Shaping a nanobody against an ABM domain-containing protein

The starting design is a nanobody that sets its CDR loops against helices and strands of an ABM domain-containing protein from Bacillota.

Target sequence: MAKTAWIFSYKLRKNVTKEEFIECTQKLHDEVISKAKGFLSWEHYLQDQTWTDFVLWETEEDAKNATTVGQGKEVTEKFYACIQMQTCRALISQLVKQY

Starting design: AVQLQASGGGFVQPGGSLRLSCAASGFTISRFNVGWFRQAPGKEREFVSYIWNVGSYTYYEDSVKGRFTISRDNSKNTVYLQMNSLRAEDTATYYCAANRFPDSRENAYDYWGQGTQVTVSS

Computed backbone of the complex, before any changes:
Amino acid sequence: MAKTAWIFSYKLRKNVTKEEFIECTQKLHDEVISKAKGFLSWEHYLQDQTWTDFVLWETEEDAKNATTVGQGKEVTEKFYACIQMQTCRALISQLVKQY
Amino acid sequence: AVQLQASGGGFVQPGGSLRLSCAASGFTISRFNVGWFRQAPGKEREFVSYIWNVGSYTYYEDSVKGRFTISRDNSKNTVYLQMNSLRAEDTATYYCAANRFPDSRENAYDYWGQGTQVTVSS
Repeated sequence: MAKTAWIFSYKLRKNVTKEEFIECTQKLHDEVISKAKGFLSWEHYLQDQTWTDFVLWETEEDAKNATTVGQGKEVTEKFYACIQMQTCRALISQLVKQY
Repeated sequence: AVQLQASGGGFVQPGGSLRLSCAASGFTISRFNVGWFRQAPGKEREFVSYIWNVGSYTYYEDSVKGRFTISRDNSKNTVYLQMNSLRAEDTATYYCAANRFPDSRENAYDYWGQGTQVTVSS
């Protein structure tokens, strides 16, 4: 089964600083995402005001099941509260070739 | 077979209220984000509201903010749109749609419900 990437892009709410957001993502990573079955890595990229996340999972099933692992957790709510939800874009992609 | 069913439409006078339901069958709605859209005759389908599958996040198009409330009841496998202070310009066919990953654009949904008609007229 092929490794699968979450590729999410979004803009932060105007009053959220880069440092505040990274603090939120650090906690979300440590308390939730890193403990999810099949988690491999999470990278943030920034161009202008657009953040892009690459989150790699062992399998497509792991990537799908991970969409609910943060339900009911304060760290998850704080992370999403930083984001302009209407700007979220999602690509879910399977690894085809690694050189 | 997985399905979404939108219901609860009808005729109402300006200032009235309606509650729309989006019931899921064949899958668990709590694992999905849900969006509401509407389309008036001769117009493009437009975004109305969105509820995320994690946390308590909701989002509303500006023209309905403060009047419409999206909510979910996972025990009934259903998402609701409470529409208050209805106006003539709210007249449209309303559709619900669900996706697994957070993207509210019309082309990013996995499942679409059949529409329910809302008519606001004196």

Numbering runs sequentially along each chain, not by an antibody scheme. CDR1 lies by target T68 and Q71, CDR2 covers target Y80 and M85, and CDR3 reaches strand residues including target W6, F8 and R89. All structures and binding effects here are computed, not measured.

1. Q: What does R100→T in CDR3 do? A: Predicted binding is weaker. Arginine hydrogen-bonds to the backbone of target K64, whereas threonine only grazes target T67, and binder F101 also loses touch with K64. The shorter side chain probably lacks the reach. The starting design remains the running best.

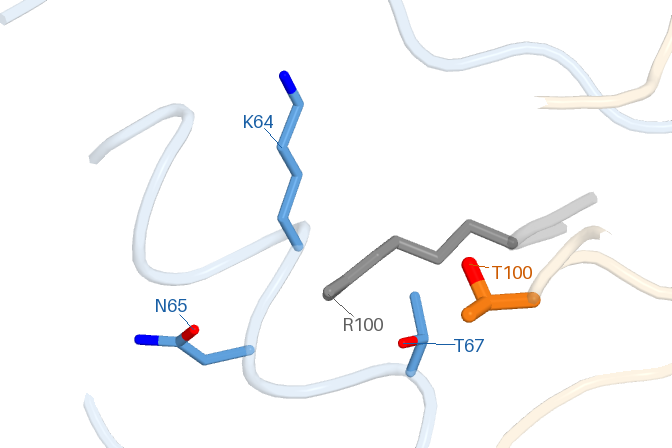
R100→T near target K64, N65 and T67, with the old side chain gray, the new one orange and target residues blue. These views use one predicted model apiece and draw its polar contacts as dashes; the text goes by what most predictions agree on, which may be fewer bonds.

2. Q: How does Y59→H/F101→Y/D103→M, spanning CDR2 and CDR3, fare? A: It is expected to be a far weaker binder and is dropped. No reliable pose emerges, so its contacts are unknown. Methionine cannot reproduce the hydrogen bond from binder D103 to the backbone of target A90, which may contribute.

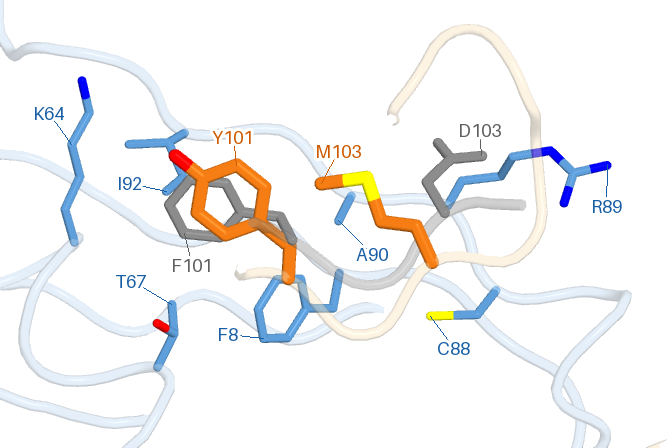
F101→Y/D103→M near target F8, T67, R89 and A90.

3. Q: What about S56→D/Y59→F/D103→Y in the same loops? A: Predicted binding is again far weaker, and the model cannot settle on a placement. Possible causes include losing the aspartate beside target R89 and bringing a negative charge, at binder position 56, near target E77.

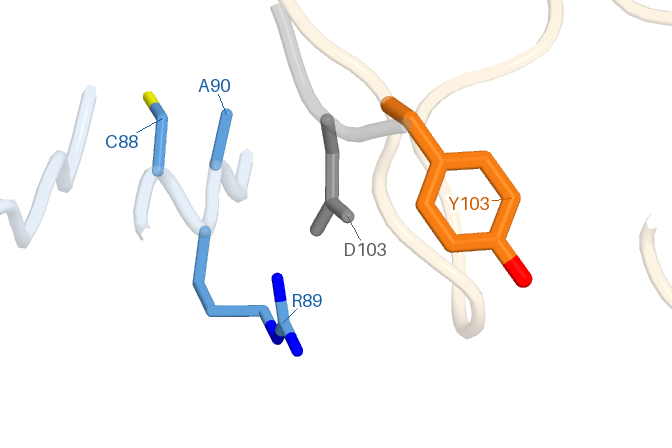
D103→Y beside target C88, R89 and A90.

4. Q: What happens with F101→Y alone in CDR3? A: Predicted binding is stronger, making this the running best. Tyrosine keeps the ring against target W6, F8, T67 and I92, though no longer K64. An aromatic ring suits this largely nonpolar patch, but the contacts do not explain the hydroxyl's benefit. Suspicion in step 2 now falls on the other swaps.

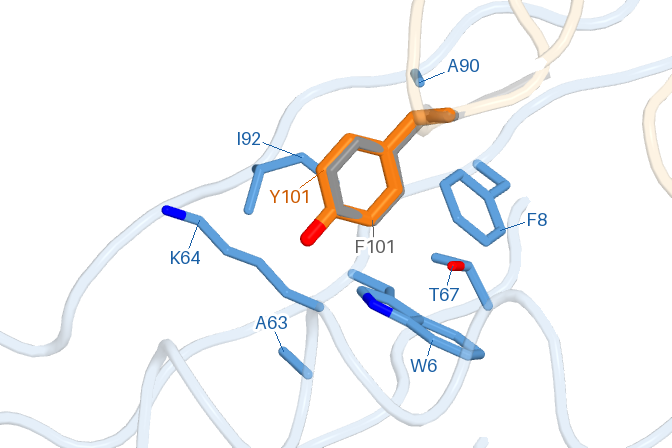
F101→Y among target W6, F8, T67 and I92.

5. Q: How does V54→T/Y57→W/P102→D, across CDR2 and CDR3, compare? A: The variant is expected to bind far more weakly and has no dependable pose. In the running best, V54 rests on target Q71, T76 and Y80, and P102 on target F8 and C88. Polar replacements may suit these spots poorly, though the bulky tryptophan could also matter.

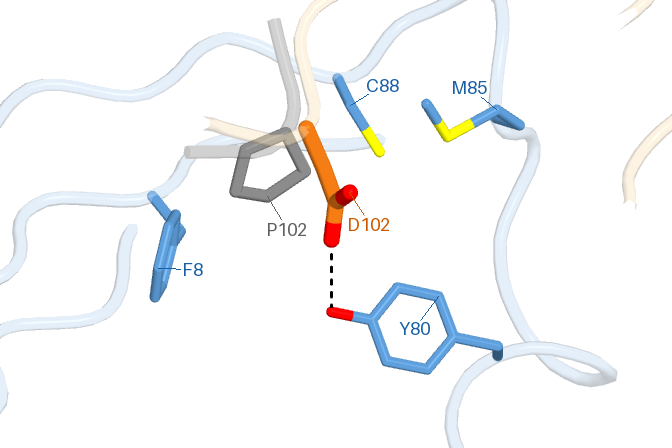
P102→D near target F8, Y80, M85 and C88.

6. Q: What follows from Y57→K in CDR2 with Y101→M/D103→L in CDR3? A: Predicted binding falls sharply, leaving the pose uncertain. The swaps remove the rings lying against target Y80 and W6, along with the aspartate bonded to target A90. Any of these losses could be responsible.

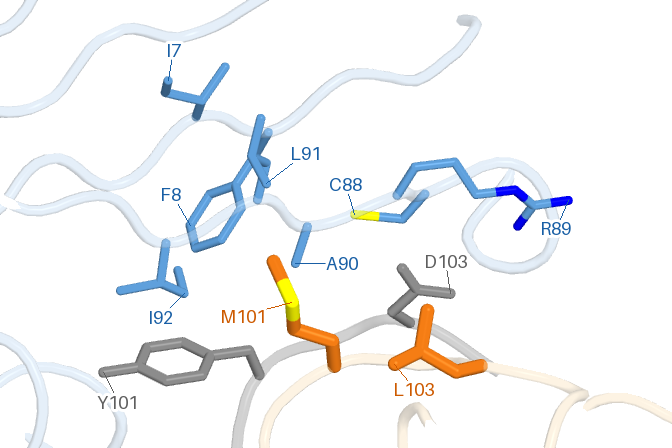
Y101→M/D103→L laid onto the earlier design's pose, near target F8, R89, A90 and I92.

7. Q: What does R100→Y/P102→V/D103→F, all in CDR3, do? A: It gives a far weaker predicted binder, with no trustworthy placement. The old residues meet target K64, F8, C88, R89 and A90. Extra hydrophobic surface apparently cannot make up for the lost charges or proline's hold on loop shape.

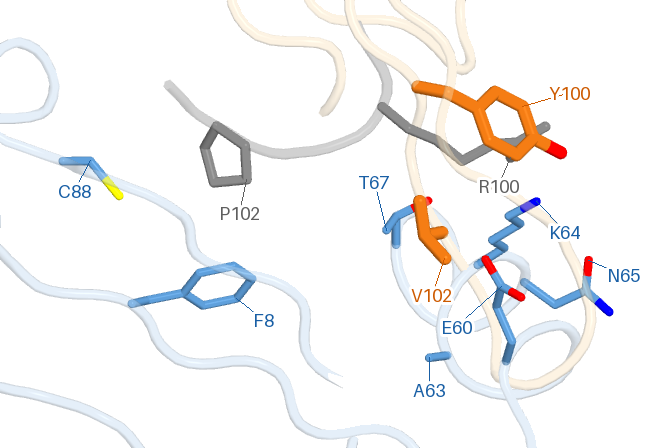
R100→Y/P102→V laid onto the earlier design's pose, near target F8, K64, T67 and C88.

8. Q: How does T28→D/Y57→L/S104→I, a swap in each CDR, fare? A: Predicted binding is stronger, and all three enter the running best. Binder I104 rests against target Q86, which serine only brushes. Binder L57 stays on target Y80 but gives up tyrosine's hydrogen bonds to the target backbone at E77 and A81. Position 28 makes no lasting contact either way. The new packing may help, but no swap is tested alone.

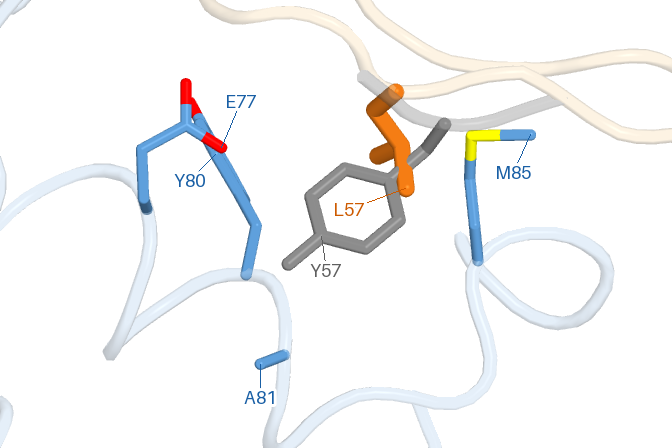
Y57→L beside target E77, Y80, A81 and M85.

9. Q: What is the effect of G55→S in CDR2? A: Predicted binding is about the same, so the swap is not kept. Glycine only skims target E77, while serine leans on target Y80 and binder S56 gains a hydrogen bond to E77. These added contacts bring no clear benefit here.

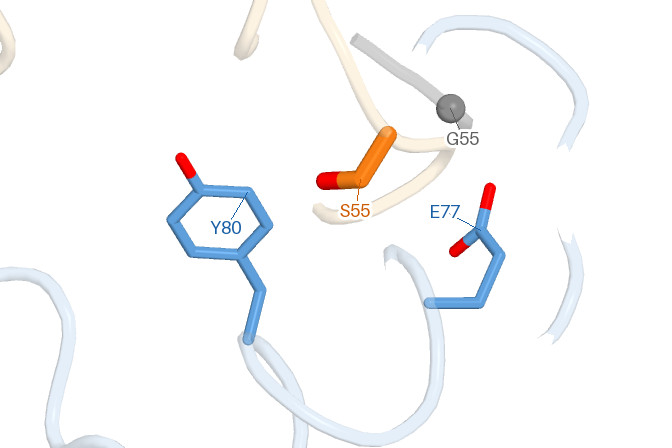
G55→S beside target E77 and Y80.

10. Q: And R31→N in CDR1? A: Expected binding is essentially unchanged, and arginine stays. It hydrogen-bonds to target N65 and lies against T68, whereas asparagine hardly reaches target T67 and T68. Binder V54 also leaves target T76. The lost contacts seem to add little overall.

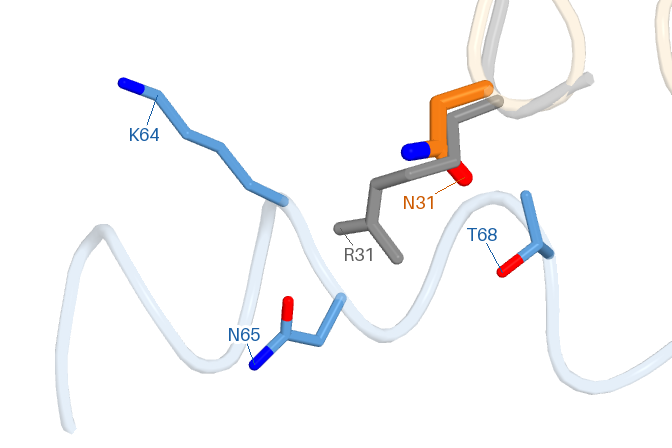
R31→N near target K64, N65 and T68.

11. Q: What does Y101→G in CDR3 do? A: Predicted binding weakens. The ring's contacts with target W6, F8, T67 and I92 vanish, leaving a faint touch on A90, and binder R100 loses target T67. Glycine probably leaves the patch unfilled and may loosen the loop.

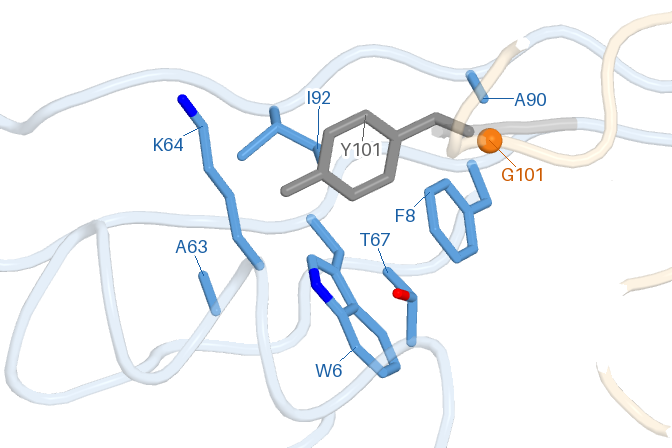
Y101→G among target W6, F8, T67, A90 and I92.

12. Q: How does S56→T/P102→S/R105→Q, in CDR2 and CDR3, compare? A: It is expected to be a far weaker binder. Proline sits against target F8 and C88, while serine makes only glancing contacts and misses F8. Threonine just reaches target E77, and glutamine stays on target R89. Losing proline is a plausible cause, though it is not isolated.

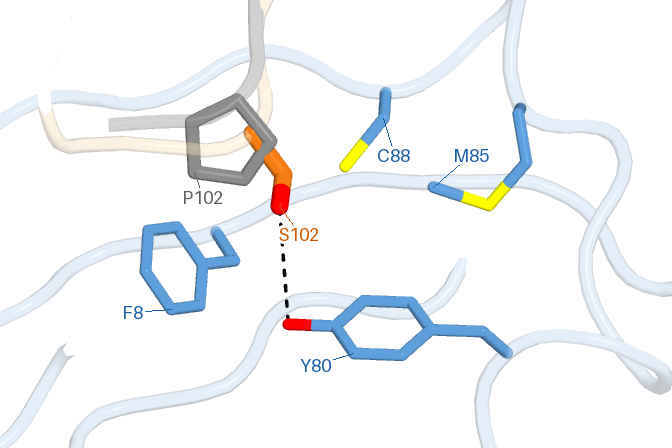
P102→S near target F8, Y80, M85 and C88.

13. Q: What comes of R31→Y/L57→I/R105→Y, spread over all three CDRs? A: Predicted binding is weaker. The new residues still meet target T68, Y80 and R89 respectively, but the hydrogen bond to target N65 disappears. Step 10 loses that bond without clear cost, so the contacts leave this result unexplained.

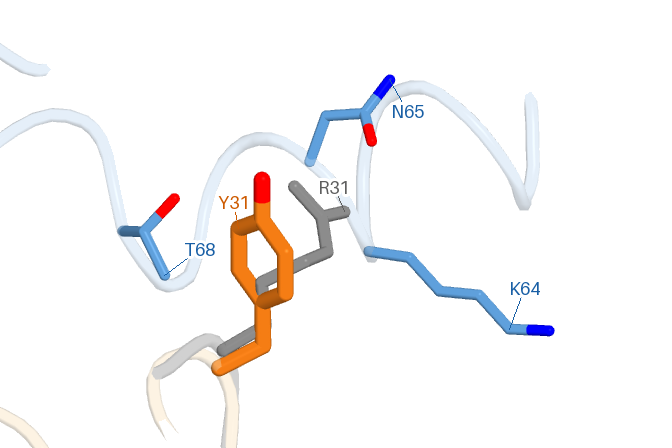
R31→Y near target K64, N65 and T68.

14. Q: What about N53→V/Y59→W in CDR2 with R105→D in CDR3? A: A weaker binder is predicted. Valine keeps the backbone hydrogen bond to target Q71, and tryptophan still covers target M85 and Q86. Aspartate might seem a natural partner for target R89, yet it makes no stable contact. Arginine's packing there may be useful despite the like charges.

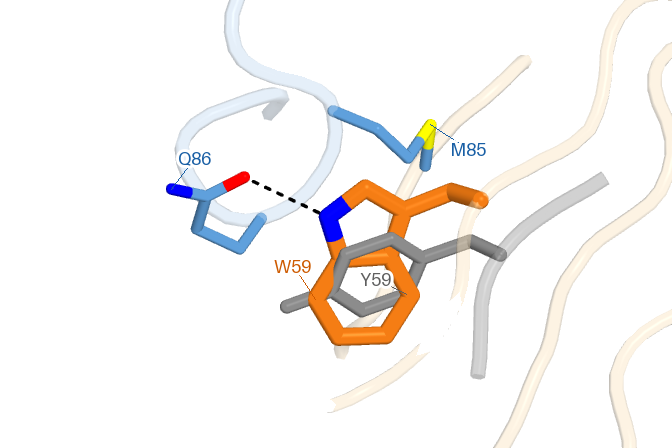
Y59→W beside target M85 and Q86.

15. Q: How does W52→Y/G55→S/Y59→L, all in CDR2, fare? A: It is expected to be a stronger binder and becomes the running best. Binder Y52 keeps target Y80 and M85, while leucine keeps target Q86 but loses M85. Binder S55 and S56 hydrogen-bond to target E77, with S55 also against Y80. Binder V54 gains target T68 and G70, although binder P102 loses target C88. Smaller side chains at 52 and 59 may let CDR2 settle more snugly.

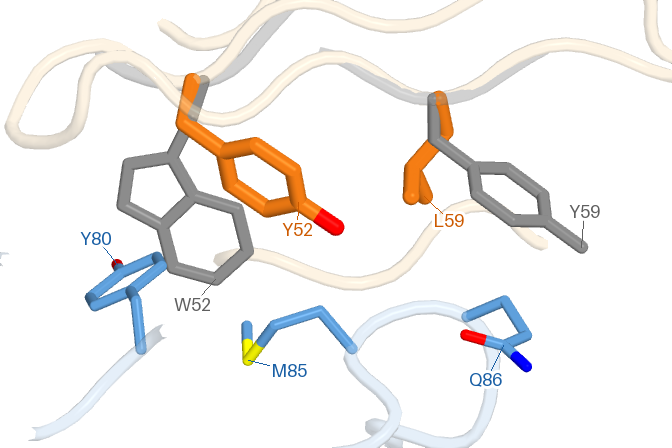
W52→Y/Y59→L beside target Y80, M85 and Q86.

16. Q: What does the reversal S55→G in CDR2 do? A: Predicted binding is weaker, so serine stays. Glycine loses the hydrogen bond to target E77 and the contact with target Y80. Binder Y52 also leaves Y80, though binder P102 regains target C88. Together with step 9, this suggests that serine's value depends on the residues at 52, 59 or both.

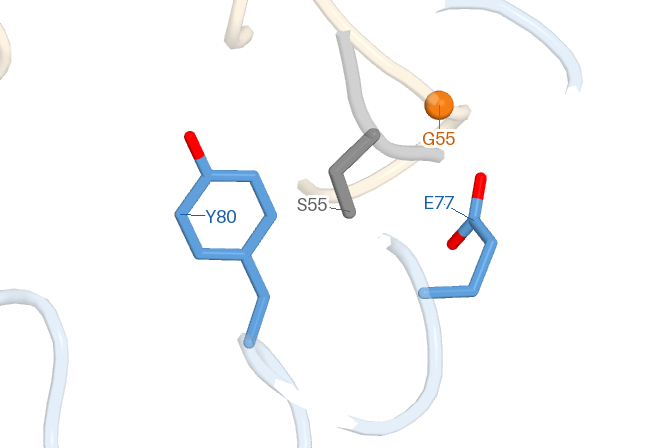
S55→G beside target E77 and Y80.

17. Q: What happens with S55→T/L59→V/D103→F, across CDR2 and CDR3? A: Predicted binding is far weaker. Valine keeps target Q86, but threonine and phenylalanine meet target E77 and A90 without the former hydrogen bonds, and phenylalanine leaves target R89. Elsewhere, binder R31, V54 and P102 lose target N65, G70 and M85 respectively. Packing seems a poor substitute for the polar contacts.

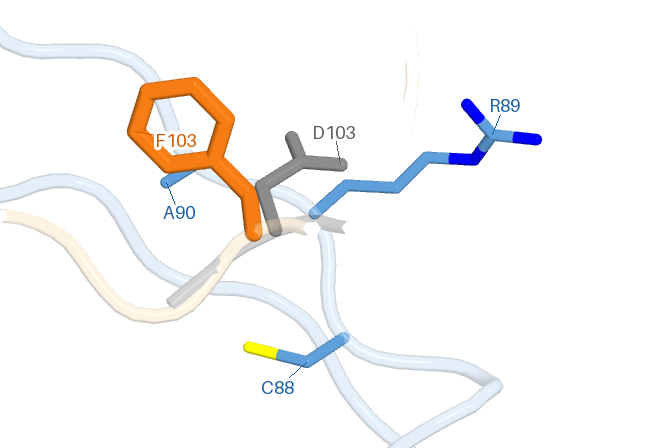
D103→F beside target C88, R89 and A90.

The overall best is the design from step 15, carrying T28→D/W52→Y/G55→S/Y57→L/Y59→L/F101→Y/S104→I. Its predicted binding is far stronger than the starting design's, and its interface is modelled with confidence.

Final design: AVQLQASGGGFVQPGGSLRLSCAASGFDISRFNVGWFRQAPGKEREFVSYIYNVSSLTLYEDSVKGRFTISRDNSKNTVYLQMNSLRAEDTATYYCAANRYPDIRENAYDYWGQGTQVTVSS

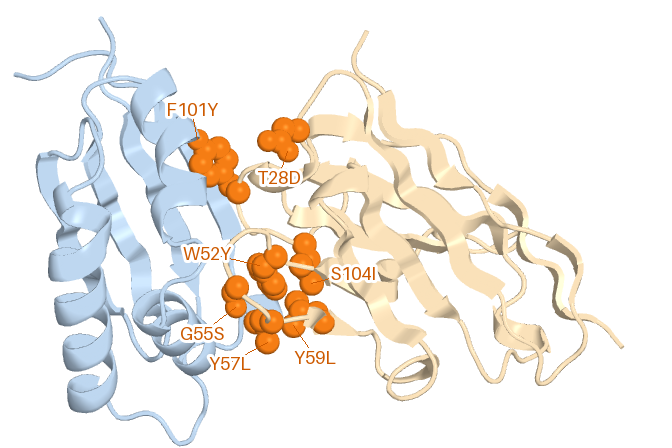
The final complex, with the target pale blue, the binder pale orange and side chains that differ from the start as orange spheres.

What does this target want from a binder? In CDR3, the predictions favor an aromatic ring at 101 against target W6, F8, T67 and I92, with tyrosine ahead of phenylalanine and glycine. They prefer long arginine to threonine at 100, beside target K64. They also favor keeping P102 on target F8 and D103 by target R89 and A90. Every variant replacing either is predicted to bind far more weakly, although each carries other swaps too.

In CDR2, the predictions favor a combination: Y52, V54 and L57 over the surface around target Y80 and M85, with small serines at 55 and 56 hydrogen-bonding to target E77. Aliphatic binder residues L59 and I104 meet target Q86, while the backbones of binder S30 and N53 hold target Q71. Of these choices, only S55 is tested alone.

The predictions argue against stripping the ring from 101, trading D103 for a hydrophobic residue, or assuming that R105 must go because it shares a charge with target R89.